# Side-chain replacements in a nanobody directed at an EthD domain

The target is an EthD domain-containing protein from Roseobacteraceae, and the sequence used may represent one domain of it. The site is a largely helical surface with an adjoining loop and strand. The binder is a 117-residue nanobody (VHH).

Target sequence: MLVRMAIFRGELPPENTADFTAHLETRMLPLIRDFPQITSVDALLPRGSDPSLADVQLILDMRYLDEDAMNAALASPQRAQNGEETKTLLALMQNPTVEHIVLRR

Starting nanobody sequence: QVQLVESGGGLVQSGDSLRLSCTASGRLFSLMYLGWYRQAPGKRRELVADITVDGRIKYADSVKGRFTISRDNTKDTVYLQMNSLKPEDTAVYYCNAFNSSSDDMYWGKGTQVTVSS

Co-folded model of the target and the binder:
Amino acid sequence: MLVRMAIFRGELPPENTADFTAHLETRMLPLIRDFPQITSVDALLPRGSDPSLADVQLILDMRYLDEDAMNAALASPQRAQNGEETKTLLALMQNPTVEHIVLRR
Amino acid sequence: QVQLVESGGGLVQSGDSLRLSCTASGRLFSLMYLGWYRQAPGKRRELVADITVDGRIKYADSVKGRFTISRDNTKDTVYLQMNSLKPEDTAVYYCNAFNSSSDDMYWGKGTQVTVSS
């Protein structure tokens, strides 16, 4: 089992928080759930952190059976469509970065 | 790295047209989503127009039929043609580029558009 985490860092202005959450829940997560060969996706919202991680606003925890499944999802038209939704989400943040880590269970 | 420079802003009258340009430097410009956002004083930054790598376009409802986004990958440039300008279009206009493969987002410094009645 592989886990690909997308770690969204930056500032989320309070006036954008409702739009950020709504876009994530109604647009992005449904599309990611339709990625070919994805096992699951969870949106993890921080409830606290060490100070060096205080700008983490969201972690997407995406799970795949193996590397072939992950690569198929990443190459899919559905992943390409998600680019537009990711762009919309990041535009609600200031100084956004997205970092990825792949983990093995 | 991608650097974005906007130009073409200014003061115009209601009903006038204006063309914004944004020049990007970068090795992957042709692989990027490009767009224009705007921010009026006291307002949130809002999407004006997007164009995808494969040329699909989206507009804010408030500008549909009046504004046209286009891209010229040979010149590393994205354009916004703004016709029938209204005082409500007064804002700082920002160029935006997004690489969906790396999730890197870039913003220009903005160009002021002021529409007087």

Numbering is sequential along each chain and follows no antibody scheme. On the target, the site comprises a helical stretch from Arg79 to Leu92, a loop including Met93 and Pro96, strand residues Val98 and His100, and a second helical patch at Glu15, Asn16 and Asp19.

None of these nanobodies has been made or assayed; all structures and binding effects are computed. Replacements are always in the binder, and each variant is compared with its parent, the best design up to that point.

## CDR3 at the target's strand

D103E lengthens an acidic CDR3 side chain that lies against the target's Val98 and His100 and hydrogen bonds to the latter. This variant is predicted to bind less strongly than the starting design. Glu103 keeps the hydrogen bond and reaches the target's Thr86, but binder Thr52 loses contact with Glu84 and binder Asn96 loses its bond to Lys87. Those losses may outweigh the added reach, and the replacement is dropped.

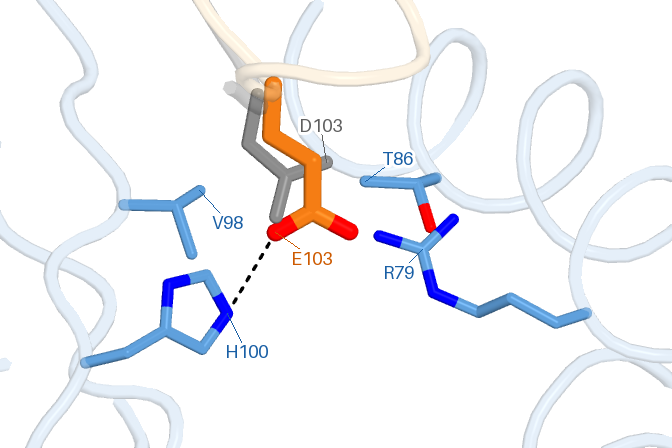
D103E near target Arg79, Thr86, Val98 and His100, with the old side chain gray, the new one orange and target residues blue. Here and below, any dashes link polar atoms that lie close in one sampled model; the text follows the consensus of the predictions, so the two can differ.

## The surroundings of target Lys87

N96H replaces an asparagine at the base of CDR3 that hydrogen bonds to the target's Lys87. Compared with the parent, it is predicted to reduce affinity greatly. No reliable docking arrangement emerges, perhaps because the larger ring fits poorly beside the lysine.

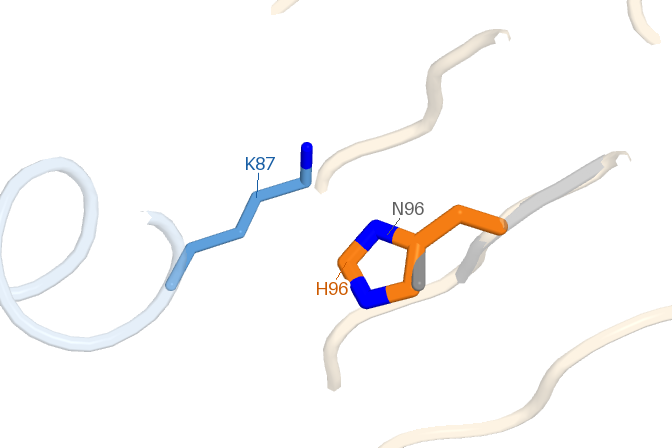
N96H on the parent's pose, with target Lys87.

D50Y puts an aromatic ring in place of the CDR2 aspartate that forms a salt bridge with the target's Lys87. Owing to this replacement, the modelled complex weakens sharply, and the binder's position becomes uncertain. Tyrosine probably both crowds the lysine and deprives it of a countercharge.

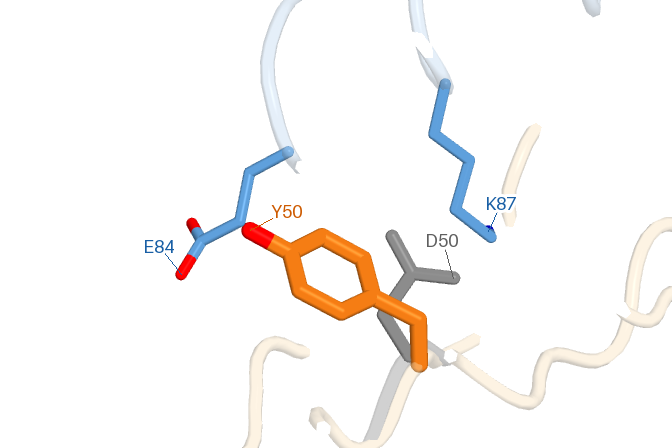
D50Y on the parent's pose, with target Glu84 and Lys87.

F98Q exchanges the CDR3 phenylalanine that covers the target's Gly83, Thr86, Lys87 and Leu90. It is predicted to be very unfavorable for binding, and no dependable complex is obtained. A flexible amide presumably cannot replace a broad ring over the exposed helix surface that glycine leaves.

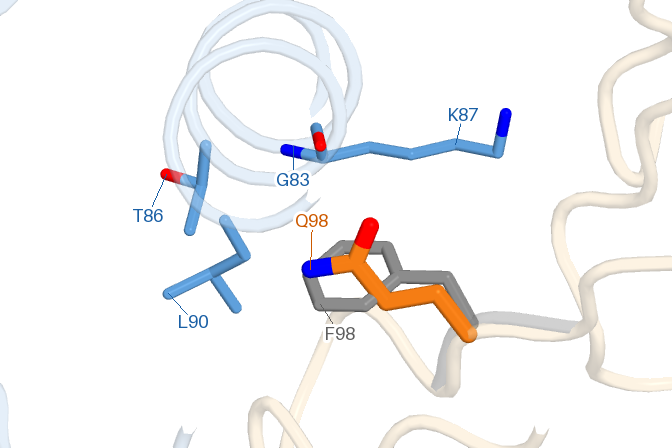
F98Q on the parent's pose, with target Gly83, Thr86, Lys87 and Leu90.

N99L alters the next CDR3 residue, which has no persistent contact with the target. If it is adopted, the parent is expected to remain much the better binder. The variant cannot be placed with confidence. Contacts do not explain this, although Asn99 may help shape the loop.

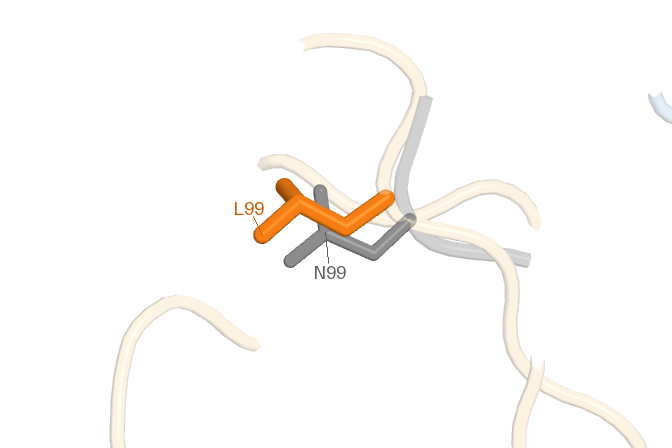
N99L, with no target residue close enough to draw.

F98S and S102Y together remove the ring from the target's helix and enlarge a serine that only grazes the target's Val98. The binder bearing both is predicted to fall far short of the parent, again without a well-defined pose. Loss of the ring would agree with F98Q, but the two effects cannot be separated. The starting design remains the parent.

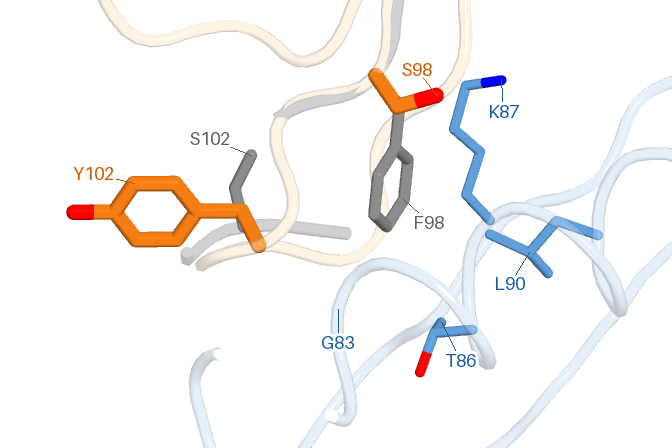
F98S and S102Y on the parent's pose, with target Gly83, Thr86, Lys87 and Leu90.

## CDR1 and CDR3 along the helix

Y33I replaces a CDR1 tyrosine that rests on the target's Glu84 and Lys87 and hydrogen bonds to the backbone of Ala80. This variant is predicted to bind more strongly. Ile33 retains both packing contacts without the hydrogen bond, while binder Ser100 now meets the target's Gly83 and binder Asp103 loses its bond to His100. The contacts alone do not account for the gain, but a compact nonpolar group may let the loops sit closer to the helix. Y33I is carried forward.

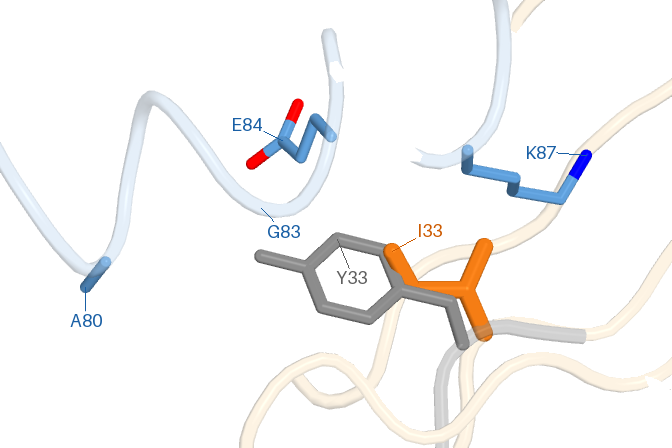
Y33I with target Ala80, Gly83, Glu84 and Lys87.

I33D and S100T introduce a charge where isoleucine touches the target's Glu84 and Lys87, and a methyl branch where serine touches Gly83. Compared with the parent, the pair is predicted to lower affinity severely, leaving no trustworthy pose. Aspartate could be repelled by Glu84, or threonine could crowd the helix; neither is examined alone.

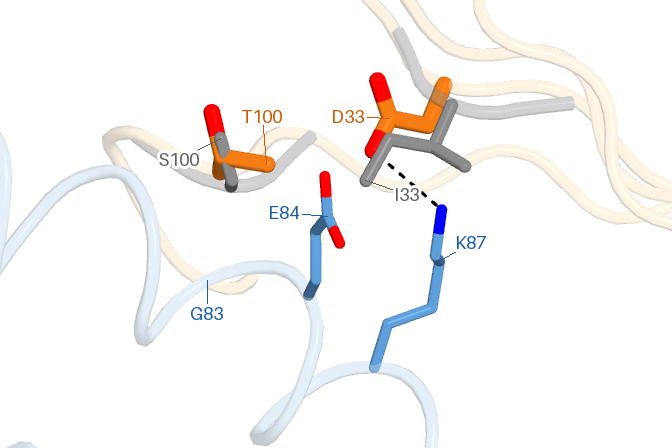
I33D and S100T with target Gly83, Glu84 and Lys87.

F98D substitutes a short acid for the ring lying across the target's helix near Lys87. As a result, the computed complex weakens greatly and has no settled geometry. A possible charge pair with the lysine apparently cannot make up for lost nonpolar surface, a loss shared with the glutamine and serine variants. The Y33I design stays as parent.

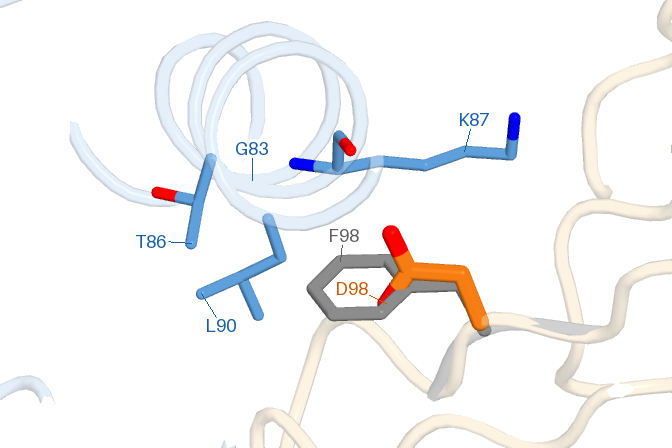
F98D on the parent's pose, with target Gly83, Thr86, Lys87 and Leu90.

## The CDR3 tip between helix and strand

S102T adds a methyl group to a serine that makes no lasting target contact in this parent. It is predicted to be neutral for binding. Thr102 is equally unengaged, which probably explains the tolerance, and serine is kept.

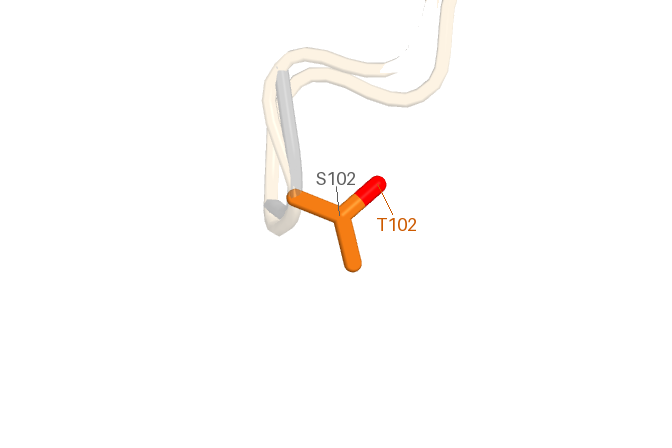
S102T, with no target residue close enough to draw.

S101A and S102T combine that replacement with removal of a hydroxyl from Ser101, which just brushes the target's Arg79. With both in place, the variant is expected to roughly match the parent. Ala101 still only brushes Arg79, and Thr102 has marginal contact with the target's Val98. Both positions appear peripheral, and neither change is retained.

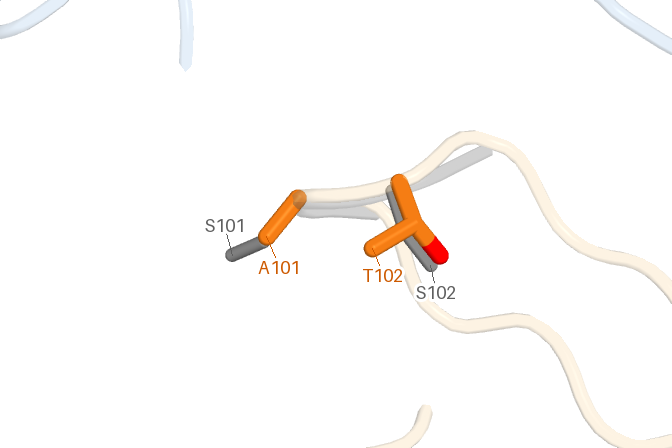
S101A and S102T, with no target residue close enough to draw.

D103N neutralizes an aspartate whose only steady partner is now the target's Val98. The binder bearing it is predicted to perform much like the parent. Asn103 makes the same contact, suggesting that a charge with no salt-bridge partner contributes little. Aspartate stays.

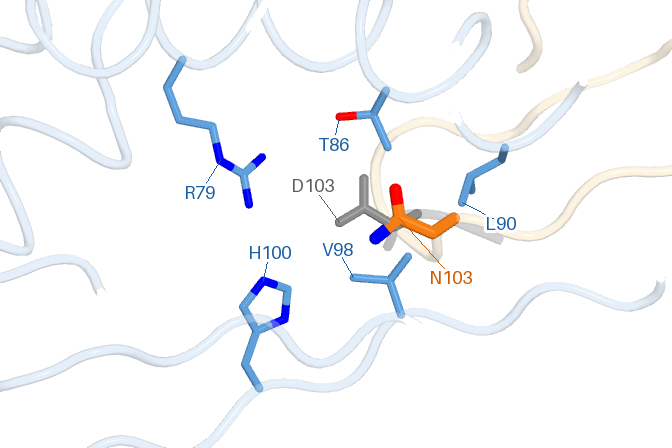
D103N with target Arg79, Thr86, Leu90, Val98 and His100.

S100N and D103E lengthen two CDR3 side chains, which touch the target's Gly83 and Val98, respectively. This variant is expected to bind more strongly. Both contacts persist, and Asn100 adds hydrogen bonds to the target's Arg79 and the backbone of Ala80. Glu103 forms a salt bridge with Arg79 and a hydrogen bond to the target's His100. Because D103E alone is predicted to be unfavorable in the starting design, its value may depend on Asn100 or Ile33, although this comparison cannot divide the credit. Both replacements are carried forward.

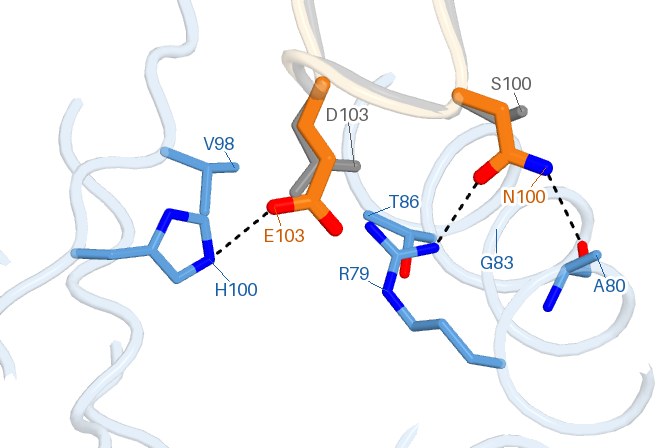
S100N and D103E with target Arg79, Ala80, Gly83, Thr86, Val98 and His100.

## CDR2 at target Glu84

T52F enlarges a CDR2 threonine that lies against the target's Glu84. Compared with the parent, it is predicted to enhance affinity. Phe52 has the same single partner, so no new contact explains the gain; the ring may simply cover more of the glutamate's aliphatic portion. This variant becomes the parent.

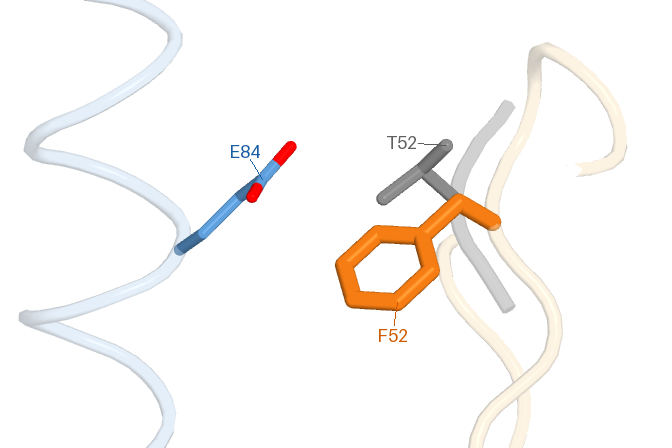
T52F with target Glu84.

## The far end of CDR3, from helix to strand

M105F replaces a methionine that nestles against the target's Lys87 and Leu90. With this replacement, the modelled complex stays about as strong as before. Phe105 extends to the target's Ala91 and Pro96, and binder Trp107 gains a hydrogen bond to the backbone of Met93. However, binder Arg44 and Arg45 lose hydrogen bonds to the target's Asn16 and the Ala91 backbone. Gains and losses may cancel, and methionine is kept.

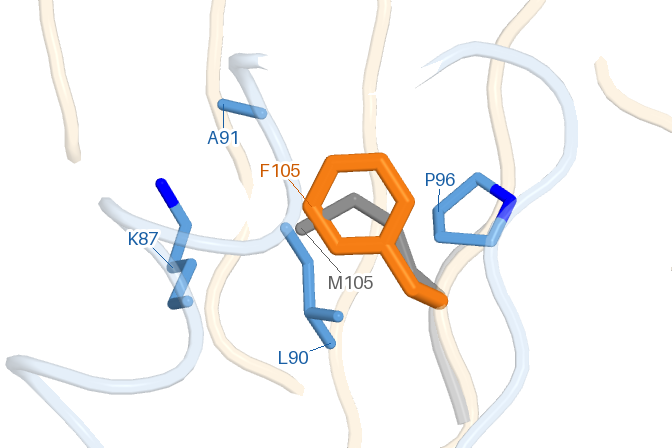
M105F with target Lys87, Leu90, Ala91 and Pro96.

M105Q places a polar side chain of similar length at the same contact with Lys87 and Leu90. It is predicted to be highly unfavorable for binding. Gln105 abandons that packing and hydrogen bonds to the backbone of the target's Pro96. The binder shifts, gaining a few contacts, but its Arg44 loses the target's Asn16 and Asp19, and its Tyr37 leaves Ala91. Since phenylalanine is tolerated, nonpolar character seems to be the requirement, and the replacement is dropped.

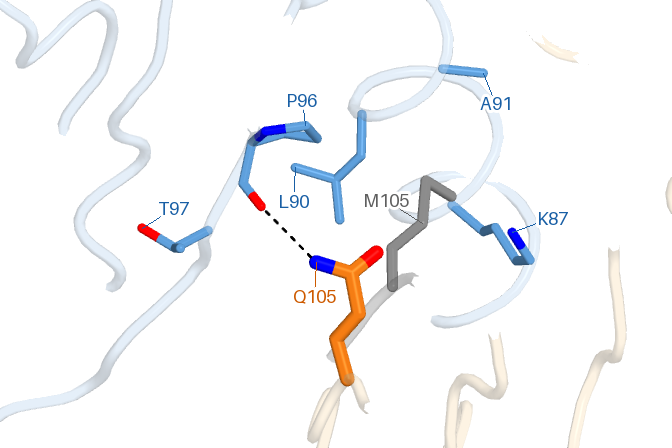
M105Q with target Lys87, Leu90, Ala91, Pro96 and Thr97.

E103D shortens the glutamate that engages the target's Arg79, Val98 and His100. If this reversion is made, the parent is expected to be the better binder. Asp103 keeps all three partners, but binder Asn100 loses a hydrogen bond to Arg79. Glutamate therefore appears useful in this background, possibly by holding the arginine where Asn100 can reach it, and it is retained.

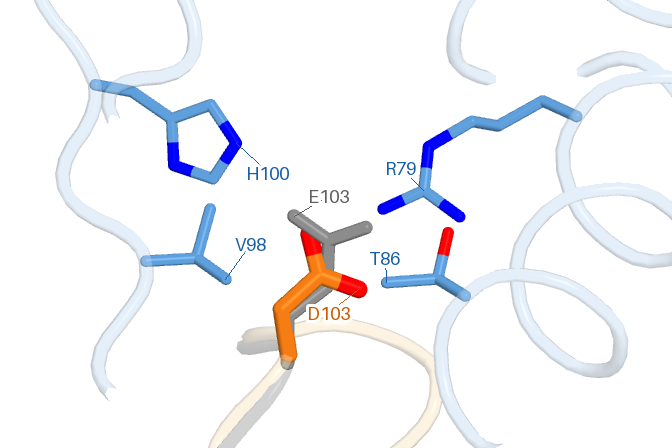
E103D with target Arg79, Thr86, Val98 and His100.

## The complete interface

The best design carries Y33I, T52F, S100N and D103E. It has a confidently modelled interface and is predicted to bind far better than the starting nanobody.

Final nanobody sequence: QVQLVESGGGLVQSGDSLRLSCTASGRLFSLMILGWYRQAPGKRRELVADIFVDGRIKYADSVKGRFTISRDNTKDTVYLQMNSLKPEDTAVYYCNAFNNSSEDMYWGKGTQVTVSS

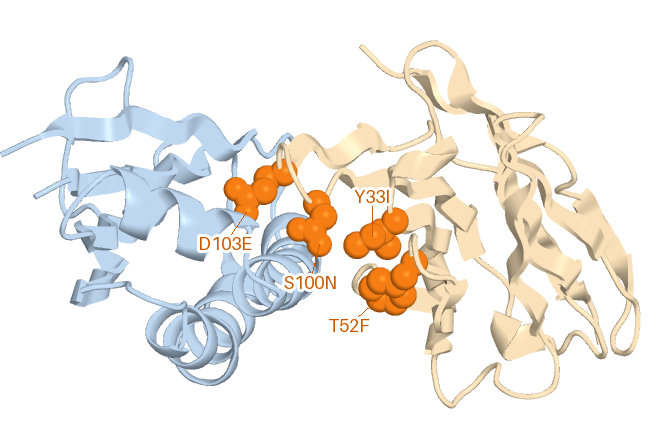
The final complex, with the target pale blue, the binder pale orange and side chains that differ from the start as orange spheres.

The predictions favor a binder that encloses the target's Lys87 with both polar and nonpolar groups. Binder Asp50 supplies the countercharge and Tyr37 a hydrogen bond, while Ile33, Phe98 and Met105 pack around it. Position 98 favors its aromatic ring, and position 105 a large hydrophobic side chain that also covers the target's Leu90.

At the target's Glu84, the models favor an aromatic residue at binder position 52 beside the salt bridge from Arg56. At the target's Arg79, they favor Asn100 together with Glu103, whose length helps only in the later background. The framework contacts of binder Arg44 with the target's Glu15, Asn16 and Asp19, and of Arg45 and Trp107 with Ala91, complete the interface but are not varied directly.

Binder positions 101 and 102 accept the small changes examined. The predictions argue against polar or charged residues at 98, glutamine at 105, tyrosine at 50, histidine at 96, leucine at 99, and the combination of Asp33 with Thr100.